# Nanobody variants against a bacterial response regulator receiver protein

The target is a bacterial response regulator receiver protein, a family typically switched by phosphorylation in two-component signalling. The binder is a nanobody (VHH).

Target sequence: MKTILFVEDEPTLQKTLSLALEQEGYTVKNALDGEIGLNLAKEIKPDLILLDLILPKMDGFEVLDELKKDDSTKSIPVIVLTNLESSQDIEKALVLGANTYLVKANYDLKEVIDKVKENIK

Starting nanobody: QVQLVESGGGLVQAGGSLRLSCAASGFTERIRVMGWYRQAPGKEREFVAAIPWSYDTTYYADSVKGRFTISRDNAKNTVYLQMNSLKPEDTAVYYCAVKVRSGSGSFSFYEYWGQGTQVTVSS

A model of the two together, with the target as the first chain:
């Protein structure tokens, strides 16, 4: 059973995507802010992280940087799922170690699930 | 087919300098990030430096900050690594890497690696 950590502060999207991923056979753990997200990533060592960059407490760039600096979490694939879409935001996330970058406004649910399946191994 | 060609490696005395270059070719998608990694004998490949393709901020591993400088020439699809004040612990194979956008409707990225160039720093 593969576990996904979903770090997202918007509850409707969090519930909708979590249910869809659970229907695909994944266990989903949720965090509503970056500090909780980082702590859970270190505690549970998920098989994949879905990460919004716009988060309360600790923003998603900081979470990503901390995940990729720590030997215990740096190998976990990270898919960014966020409304930020500038080239600078995308390139910063890639430099910090994100595996894939998805813009919320441009994606349907199936595309997110497909990208999870491509990266979770 | 995407190709990365590294050059500029060699043998140098401690305190010396080398300049690496890496030219990327054979792609139709936009480059997003280029960078350098290194692997010393018996160790895992580690990050050295990266430069995004659309803005001026550069990123470095703590072990090389202040000594190494990454730069790019977008017209040539080339990245450079100026390595100054070299130490024996900098001895490694240096790999160039590039992340390019895939052609799909998502912002998925392919990562390509060069064959590496040897840097040896003698004491």
């Amino acid at each position: 059973m593969k576990t996904i950590l979903f770090v997202e502060d918007e509850p409707t999207l969090q519930k909708t995507l979590s249910l869809a991923l659970e229907q695909e056979g994944y266990t989903v753990k949720n965090a509503l802010d970056g500090e909780i997200g980082l702590n859970l990533a270190k505690e549970i060592k998920p098989d994949l992280i879905l990460l919004d960059l716009i988060l309360p407490k600790m923003d998603g760039f900081e979470v990503l940087d901390e995940l990729k600096k720590d030997d215990s979490t740096k190998s976990i694939p990270v898919i960014v799922l966020t409304n930020l879409e500038s080239s600078q935001d995308i390139e910063k996330a890639l430099v910090l170690g994100a595996n894939t970058y998805l813009v919320k406004a441009n994606y349907d649910l199936k595309e997110v699930i497909d990208k999870v399946k491509e990266n979770i191994k | 087919q995407v190709q990365l060609v590294e050059s500029g490696g060699g043998l140098v005395q401690a305190g010396g300098s080398l300049r690496l270059s890496c030219a990327a070719s054979g792609f139709t998608e936009r480059i997003r990030v280029m960078g350098w990694y290194r692997q010393a004998p018996g160790k895992e490949r580690e990050f050295v430096a990266a430069i995004p393709w659309s803005y001026d901020t550069t990123y470095y591993a703590d072990s090389v900050k202040g000594r190494f400088t990454i730069s790019r020439d977008n017209a040539k699809n080339t990245v450079y690594l100026q390595m100054n004040s070299l130490k024996p612990e900098d001895t490694a194979v240096y790999y160039c890497a590039v992340k390019v956008r895939s052609g799909s409707g998502s912002f998925s990225f392919y990562e390509y690696w060069g064959q590496g160039t040897q840097v040896t720093v003698s004491s």

The site considered here comprises the target's Ser87–Leu96 helix, the following loop and strand through Tyr101, and nearby Lys68, Lys69, Asn106, Tyr107 and Glu111. Both chains are numbered sequentially, without an antibody numbering scheme. All structures and effects come from computational prediction, and none is measured.

Each variant is compared with the parent sequence, the best design up to that point. Mutations always refer to the nanobody. The first parent is the starting sequence, which the model cannot place reliably on the target.

## 1. Tyr55Arg and Ser104Arg

With Tyr55Arg in CDR2 and Ser104Arg in CDR3, predicted binding is weaker. Both mutations add a long, positively charged side chain, but neither parent nor variant docks convincingly, so contacts cannot explain the difference. The parent sequence is kept.

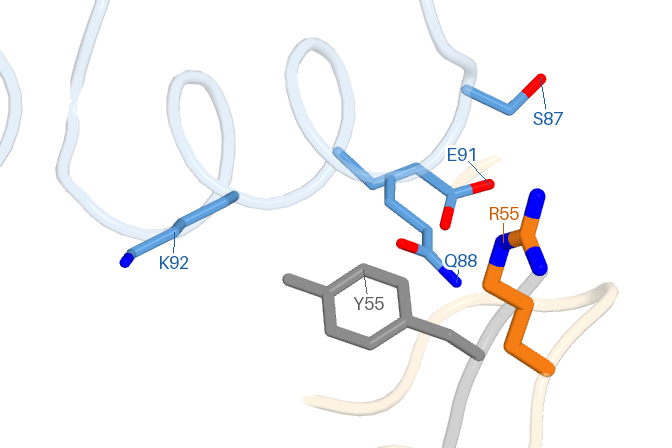
Tyr55Arg is shown near target Ser87, Gln88, Glu91 and Lys92, with the old side chain gray, the new one orange and target residues blue. Only one of the repeated predictions is pictured each time, with dashes for its possible hydrogen bonds; only those that persist from model to model count as bonds in the text.

## 2. Ser54Gly, Tyr55Leu and Tyr59Leu

The CDR2 mutations Ser54Gly, Tyr55Leu and Tyr59Leu are predicted to weaken binding. They remove three hydroxyl groups and two aromatic rings, and the binding mode stays undefined. None is carried forward.

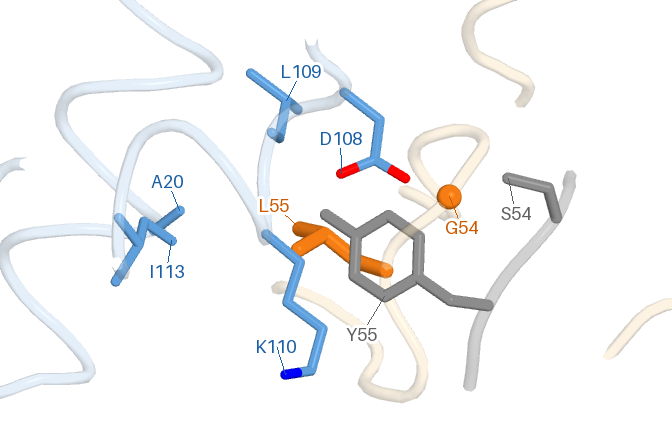
Tyr55Leu and Ser54Gly are shown near target Asp108, Leu109 and Lys110, with the old binder laid onto the new pose.

## 3. Pro52Gly, Tyr55Phe and Tyr59Arg

Combining Pro52Gly, Tyr55Phe and Tyr59Arg in CDR2 makes the nanobody far more likely to bind, by the model. A defined interface appears along the target helix. Phe55 lies against target Ser87, Gln88 and Glu91, and its backbone hydrogen-bonds to Glu91. Arg59 rests on target Val95 and Leu96 and hydrogen-bonds to their backbone, a good match for the free carbonyls at a helix end.

Gly52 only grazes target Glu91 and Val95, though replacing proline may let the loop settle. The three contributions cannot be separated, and all pass into the new parent sequence.

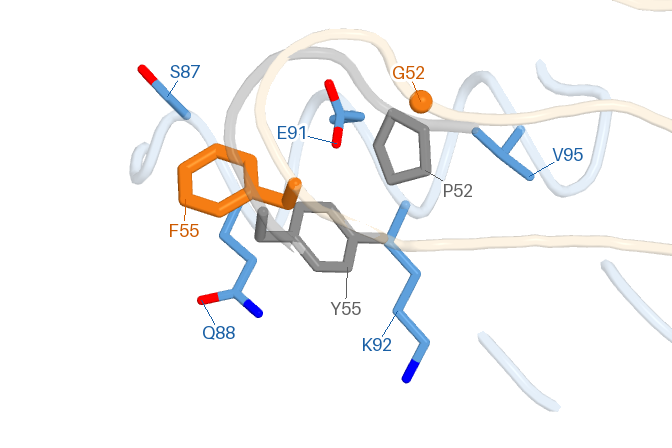
Tyr55Phe and Pro52Gly are shown with target Ser87, Gln88, Glu91, Lys92 and Val95.

## 4. Val33Leu, Ala50Met and Phe107Trp

Predicted binding is much weaker with Val33Leu in CDR1, Ala50Met in CDR2 and Phe107Trp in CDR3. In the parent, Val33 sits on target Leu94 and Val95, Ala50 just reaches Val95, and Phe107 covers Ile90 and Tyr101. All three replacements are larger, and the variant has no reliable placement, possibly because this hydrophobic surface becomes crowded. The parent sequence stands.

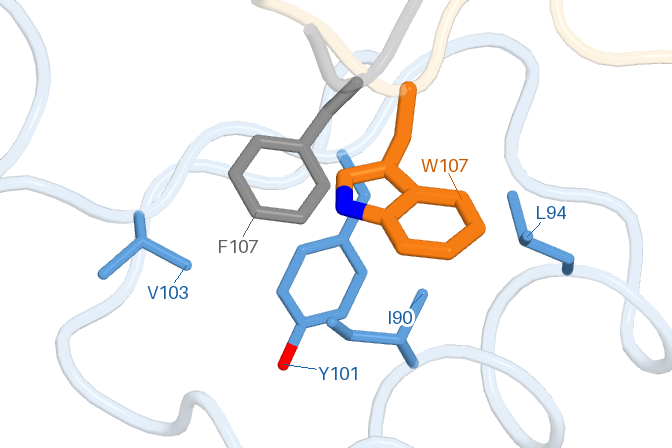
Phe107Trp is shown with target Ile90, Leu94, Tyr101 and Val103.

## 5. Val33Pro, Phe55Arg and Phe109Leu

Val33Pro, Phe55Arg and the CDR3 mutation Phe109Leu together are predicted to weaken binding sharply. The model no longer finds a consistent complex. Proline may distort CDR1 where Val33 meets target Leu94 and Val95, and arginine replaces a flat ring on the helix with a flexible charge. Position 109, which contacts target Leu94 and Thr100 in the parent, stays hydrophobic. The cause is not isolated, and the variant is dropped.

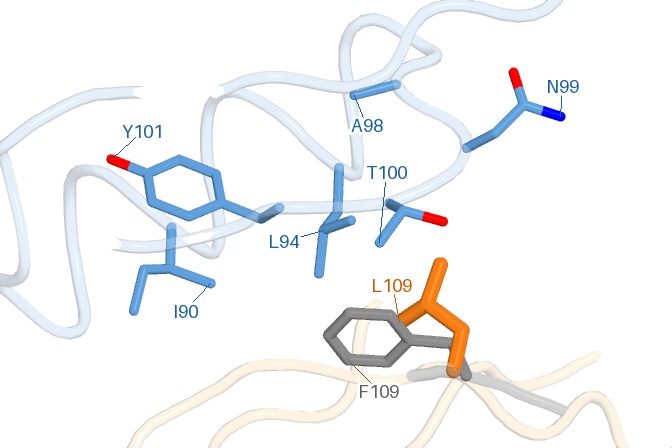
Phe109Leu is shown with target Ile90, Leu94, Thr100 and Tyr101.

## 6. Phe55His, Phe107Met and Phe109Thr

The variant carrying Phe55His, Phe107Met and Phe109Thr is less likely to bind, by the model. His55 gains a hydrogen bond to target Ser87, and the nanobody's Ser54 gains one to Glu91. Met107 still touches target Ile90 and Tyr101 but lacks the parent's backbone bond to Thr100. Thr109 keeps target Leu94 and trades packing against Thr100 for a bond to the Asn99 backbone.

The new polar contacts apparently do not repay the loss of three large nonpolar rings. The parent sequence is unchanged.

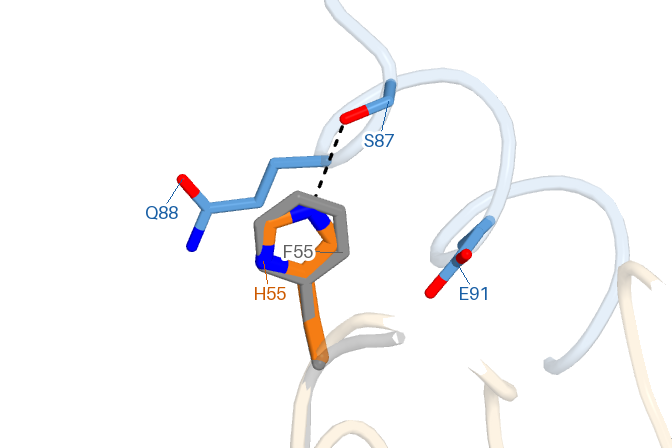
Phe55His is shown with target Ser87, Gln88 and Glu91.

## 7. Ser54Thr, Arg59His and Phe109Leu

With Ser54Thr, Arg59His and Phe109Leu, predicted binding is far weaker, and the docking becomes uncertain. Histidine may be too short to reproduce the bonds from Arg59 to the backbone of target Val95 and Leu96. The branched threonine could also disturb the backbone bond from position 54 to target Glu91. Neither explanation is tested alone, and the parent is retained.

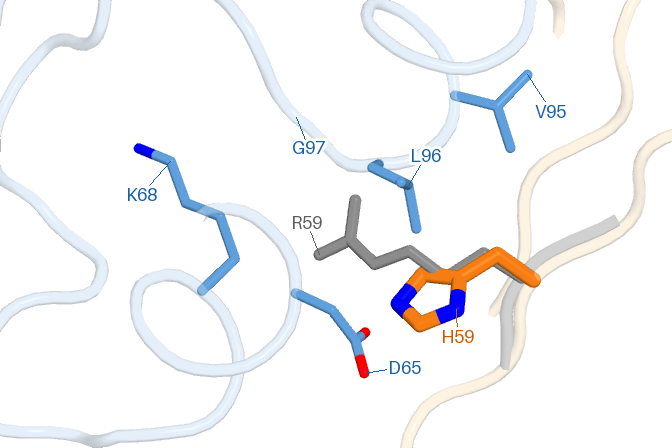
Arg59His is shown near target Lys68, Val95, Leu96 and Gly97, with the variant laid onto the earlier design's pose.

## 8. Asp56Phe and Phe109Leu

Pairing Asp56Phe in CDR2 with Phe109Leu is predicted to weaken binding greatly. No dependable complex remains. Asp56 makes only marginal contact with target Glu91, so any role it has may be in shaping the loop. Leucine offers target Leu94 and Thr100 less surface than phenylalanine, but either mutation could be responsible. Both are discarded.

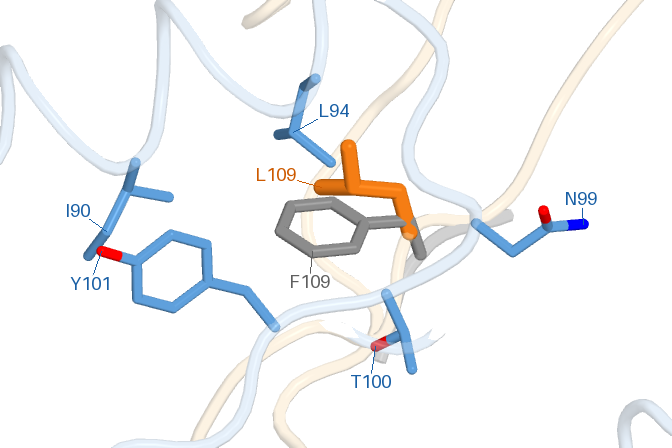
Phe109Leu is shown near target Ile90, Leu94, Thr100 and Tyr101, with the variant laid onto the earlier design's pose.

## 9. Arg32Tyr and Thr57Ile

With Arg32Tyr in CDR1 and Thr57Ile in CDR2, predicted binding is stronger. Arg32 only brushes target Glu91 and Leu94, whereas Tyr32 settles against Ile90 and Leu94. Ile57 keeps threonine's contacts with target Lys92 and Val95 while presenting a wholly nonpolar side chain. Both changes plausibly suit the helix's hydrophobic face.

Elsewhere, the nanobody's Arg30 bonds to target Ser87, and its Lys99 reaches target Leu94 and the Asn99 backbone. Its Phe107 loses contact with target Thr100 and Tyr101. This variant becomes the parent sequence.

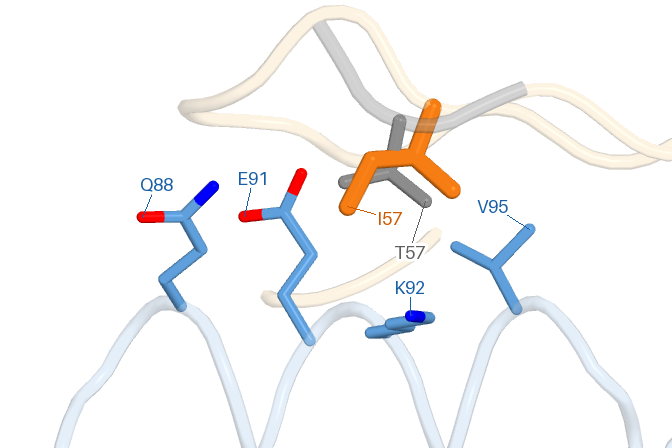
Thr57Ile is shown with target Gln88, Glu91, Lys92 and Val95.

## 10. Phe55His and Arg59Trp

Phe55His with Arg59Trp leaves the nanobody much less likely to bind, by the model. His55 keeps the ring's contacts and adds a hydrogen bond to target Glu91. Trp59 spreads over target Asp65, Lys69, Val95 and Leu96 but loses arginine's bond to the Val95 backbone. The bonds from nanobody Arg30 and Lys99 also disappear.

Broader contact seems a poor substitute for hydrogen bonding at the helix end, although His55 may share the cost. The parent sequence is kept.

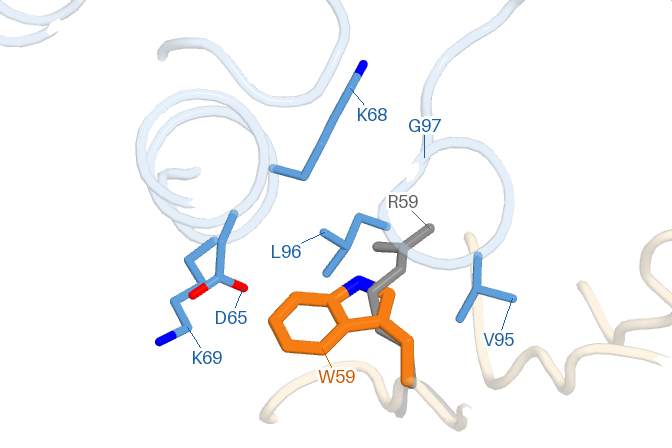
Arg59Trp is shown with target Asp65, Lys69, Val95 and Leu96.

## 11. Tyr32Ile, Ser54His and Ser106Arg

Tyr32Ile, Ser54His and the CDR3 mutation Ser106Arg are together predicted to strengthen binding. Ser106 has no persistent target contact, whereas Arg106 lies along target Asn106 and Tyr107, bonds to the Asn106 backbone and forms a salt bridge with Glu111. Ile32 keeps target Leu94 and exchanges Ile90 for Glu91. His54 adds a side-chain bond to Glu91 alongside the existing backbone bond.

Nanobody Ile57 and Phe109 gain contacts with target Glu91 and Thr100, respectively, while Arg30 loses its bond. Extending the interface to an acidic residue is a plausible source of the gain, though it is not isolated. All three mutations are carried forward.

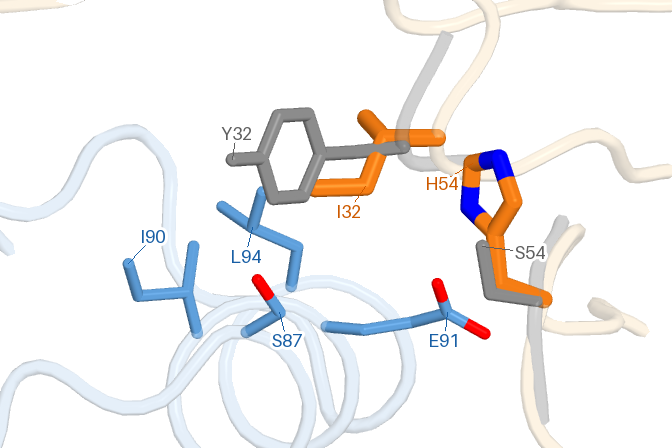
Tyr32Ile and Ser54His are shown with target Ser87, Ile90, Glu91 and Leu94.

## 12. Ile51Pro, His54Leu and Arg59Leu

Predicted binding is much weaker for the CDR2 combination Ile51Pro, His54Leu and Arg59Leu. The model cannot position this variant with confidence. Leucine side chains cannot supply the hydrogen bonds from His54 to target Glu91 or from Arg59 to the helix end. Ile51 scarcely contacts target Val95, but proline there may deform the strand entering CDR2. The parent stays in place.

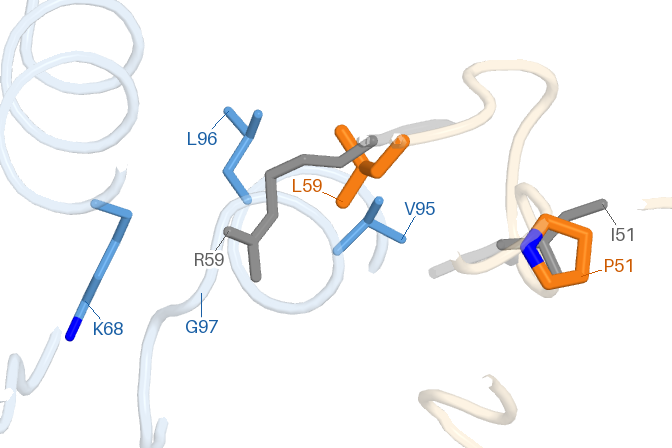
Arg59Leu and Ile51Pro are shown near target Lys68, Val95, Leu96 and Gly97, with the variant laid onto the earlier design's pose.

## 13. Gly52Glu and Arg106His

Introducing Gly52Glu and Arg106His makes binding far less likely, by the model. The defined binding mode is lost. Glutamate adds bulk and negative charge where glycine lies close to target Glu91 and Val95, which may cause crowding or repulsion. Histidine, shorter than arginine and mostly neutral, is unlikely to preserve the salt bridge to target Glu111. Neither mutation is retained.

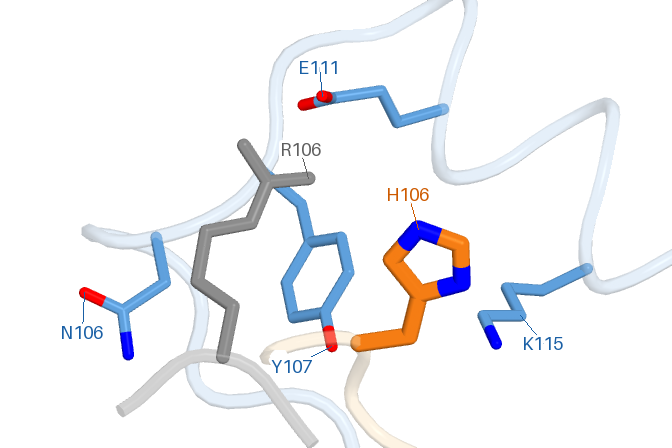
Arg106His is shown near target Asn106, Tyr107 and Glu111, with the variant laid onto the earlier design's pose.

## 14. Ile57Tyr, Phe107Leu and Phe109Leu

With Ile57Tyr, Phe107Leu and Phe109Leu, predicted binding is stronger. Tyr57 retains isoleucine's contacts with target Glu91, Lys92 and Val95, and also packs against and hydrogen-bonds to Gln88. Leu107 keeps target Ile90 and the backbone bond to target Tyr107, and adds Tyr101. Leu109 gives up target Ile90 but holds Leu94, Thr100 and Tyr101.

The gain comes despite lost bonds from His54's side chain to target Glu91 and from nanobody Lys99 to the target Ala98 backbone. Phe109Leu, present in variants 5, 7 and 8, is therefore tolerated at least in this background. The variant becomes the parent sequence.

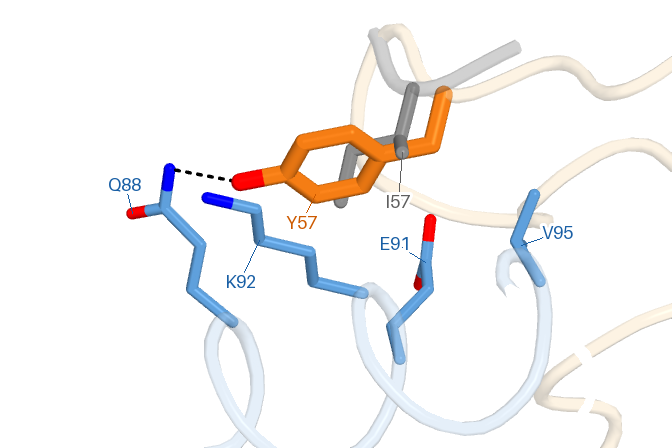
Ile57Tyr is shown with target Gln88, Glu91, Lys92 and Val95.

## 15. Tyr57Gly, Arg106Ile and Leu107Phe

The set Tyr57Gly, Arg106Ile and Leu107Phe is predicted to weaken binding. Gly57 keeps only a faint contact with target Val95. Ile106 still touches target Asn106 but loses the hydrogen bond, the packing against Tyr107 and the Glu111 salt bridge. Phe107 exchanges target Tyr101 for Val103. The contacts lost at positions 57 and 106 are the likelier explanation, and the parent is retained.

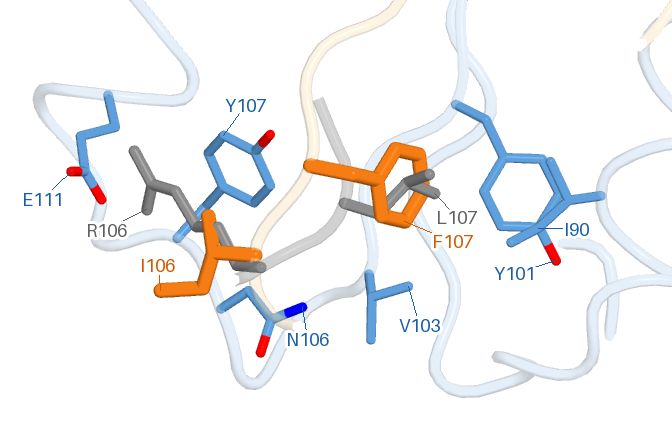
Leu107Phe and Arg106Ile are shown with target Ile90, Tyr101, Val103, Asn106, Tyr107 and Glu111.

## Final design

Variant 14 is the best design overall, with a confidently modelled interface and far stronger predicted binding than the start. It carries Arg32Ile, Pro52Gly, Ser54His, Tyr55Phe, Thr57Tyr, Tyr59Arg, Ser106Arg, Phe107Leu and Phe109Leu.

Final nanobody: QVQLVESGGGLVQAGGSLRLSCAASGFTERIIVMGWYRQAPGKEREFVAAIGWHFDYTRYADSVKGRFTISRDNAKNTVYLQMNSLKPEDTAVYYCAVKVRSGSGRLSLYEYWGQGTQVTVSS

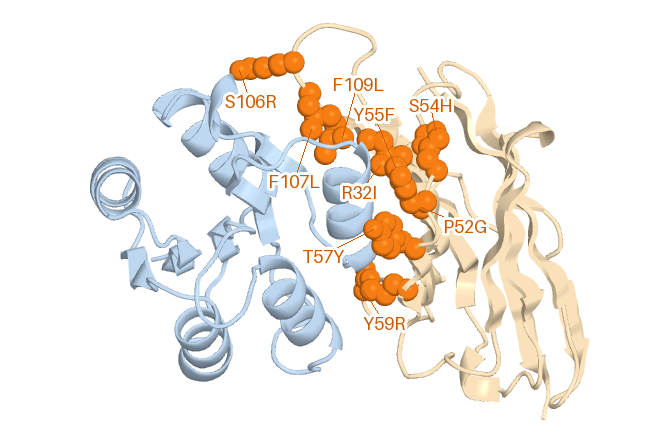
The whole final complex is shown with the target pale blue, the binder pale orange and side chains that differ from the start as orange spheres.

## What the target asks of a binder

The predictions favor nonpolar coverage of target Ile90, Leu94, Val95 and Tyr101, supplied by medium-sized nanobody side chains at positions 32, 33, 107 and 109. They also favor aromatic rings along the helix, Phe55 and Tyr57, with the backbone of nanobody residues 53–55 bonded to target Glu91 and glycine at position 52. Two nanobody arginines anchor the edges: Arg59 at the backbone of target Val95 and Leu96, and Arg106 at target Asn106 and Glu111. Between them, nanobody Lys99 contacts target Leu94 and Asn99.

The predictions disfavor variants that replace either arginine or Phe55, enlarge the residues at 33, 50 and 107 together, or place proline at 33 or 51, glutamate at 52 or phenylalanine at 56. Because every variant combines mutations, these preferences are inferences rather than single-residue effects.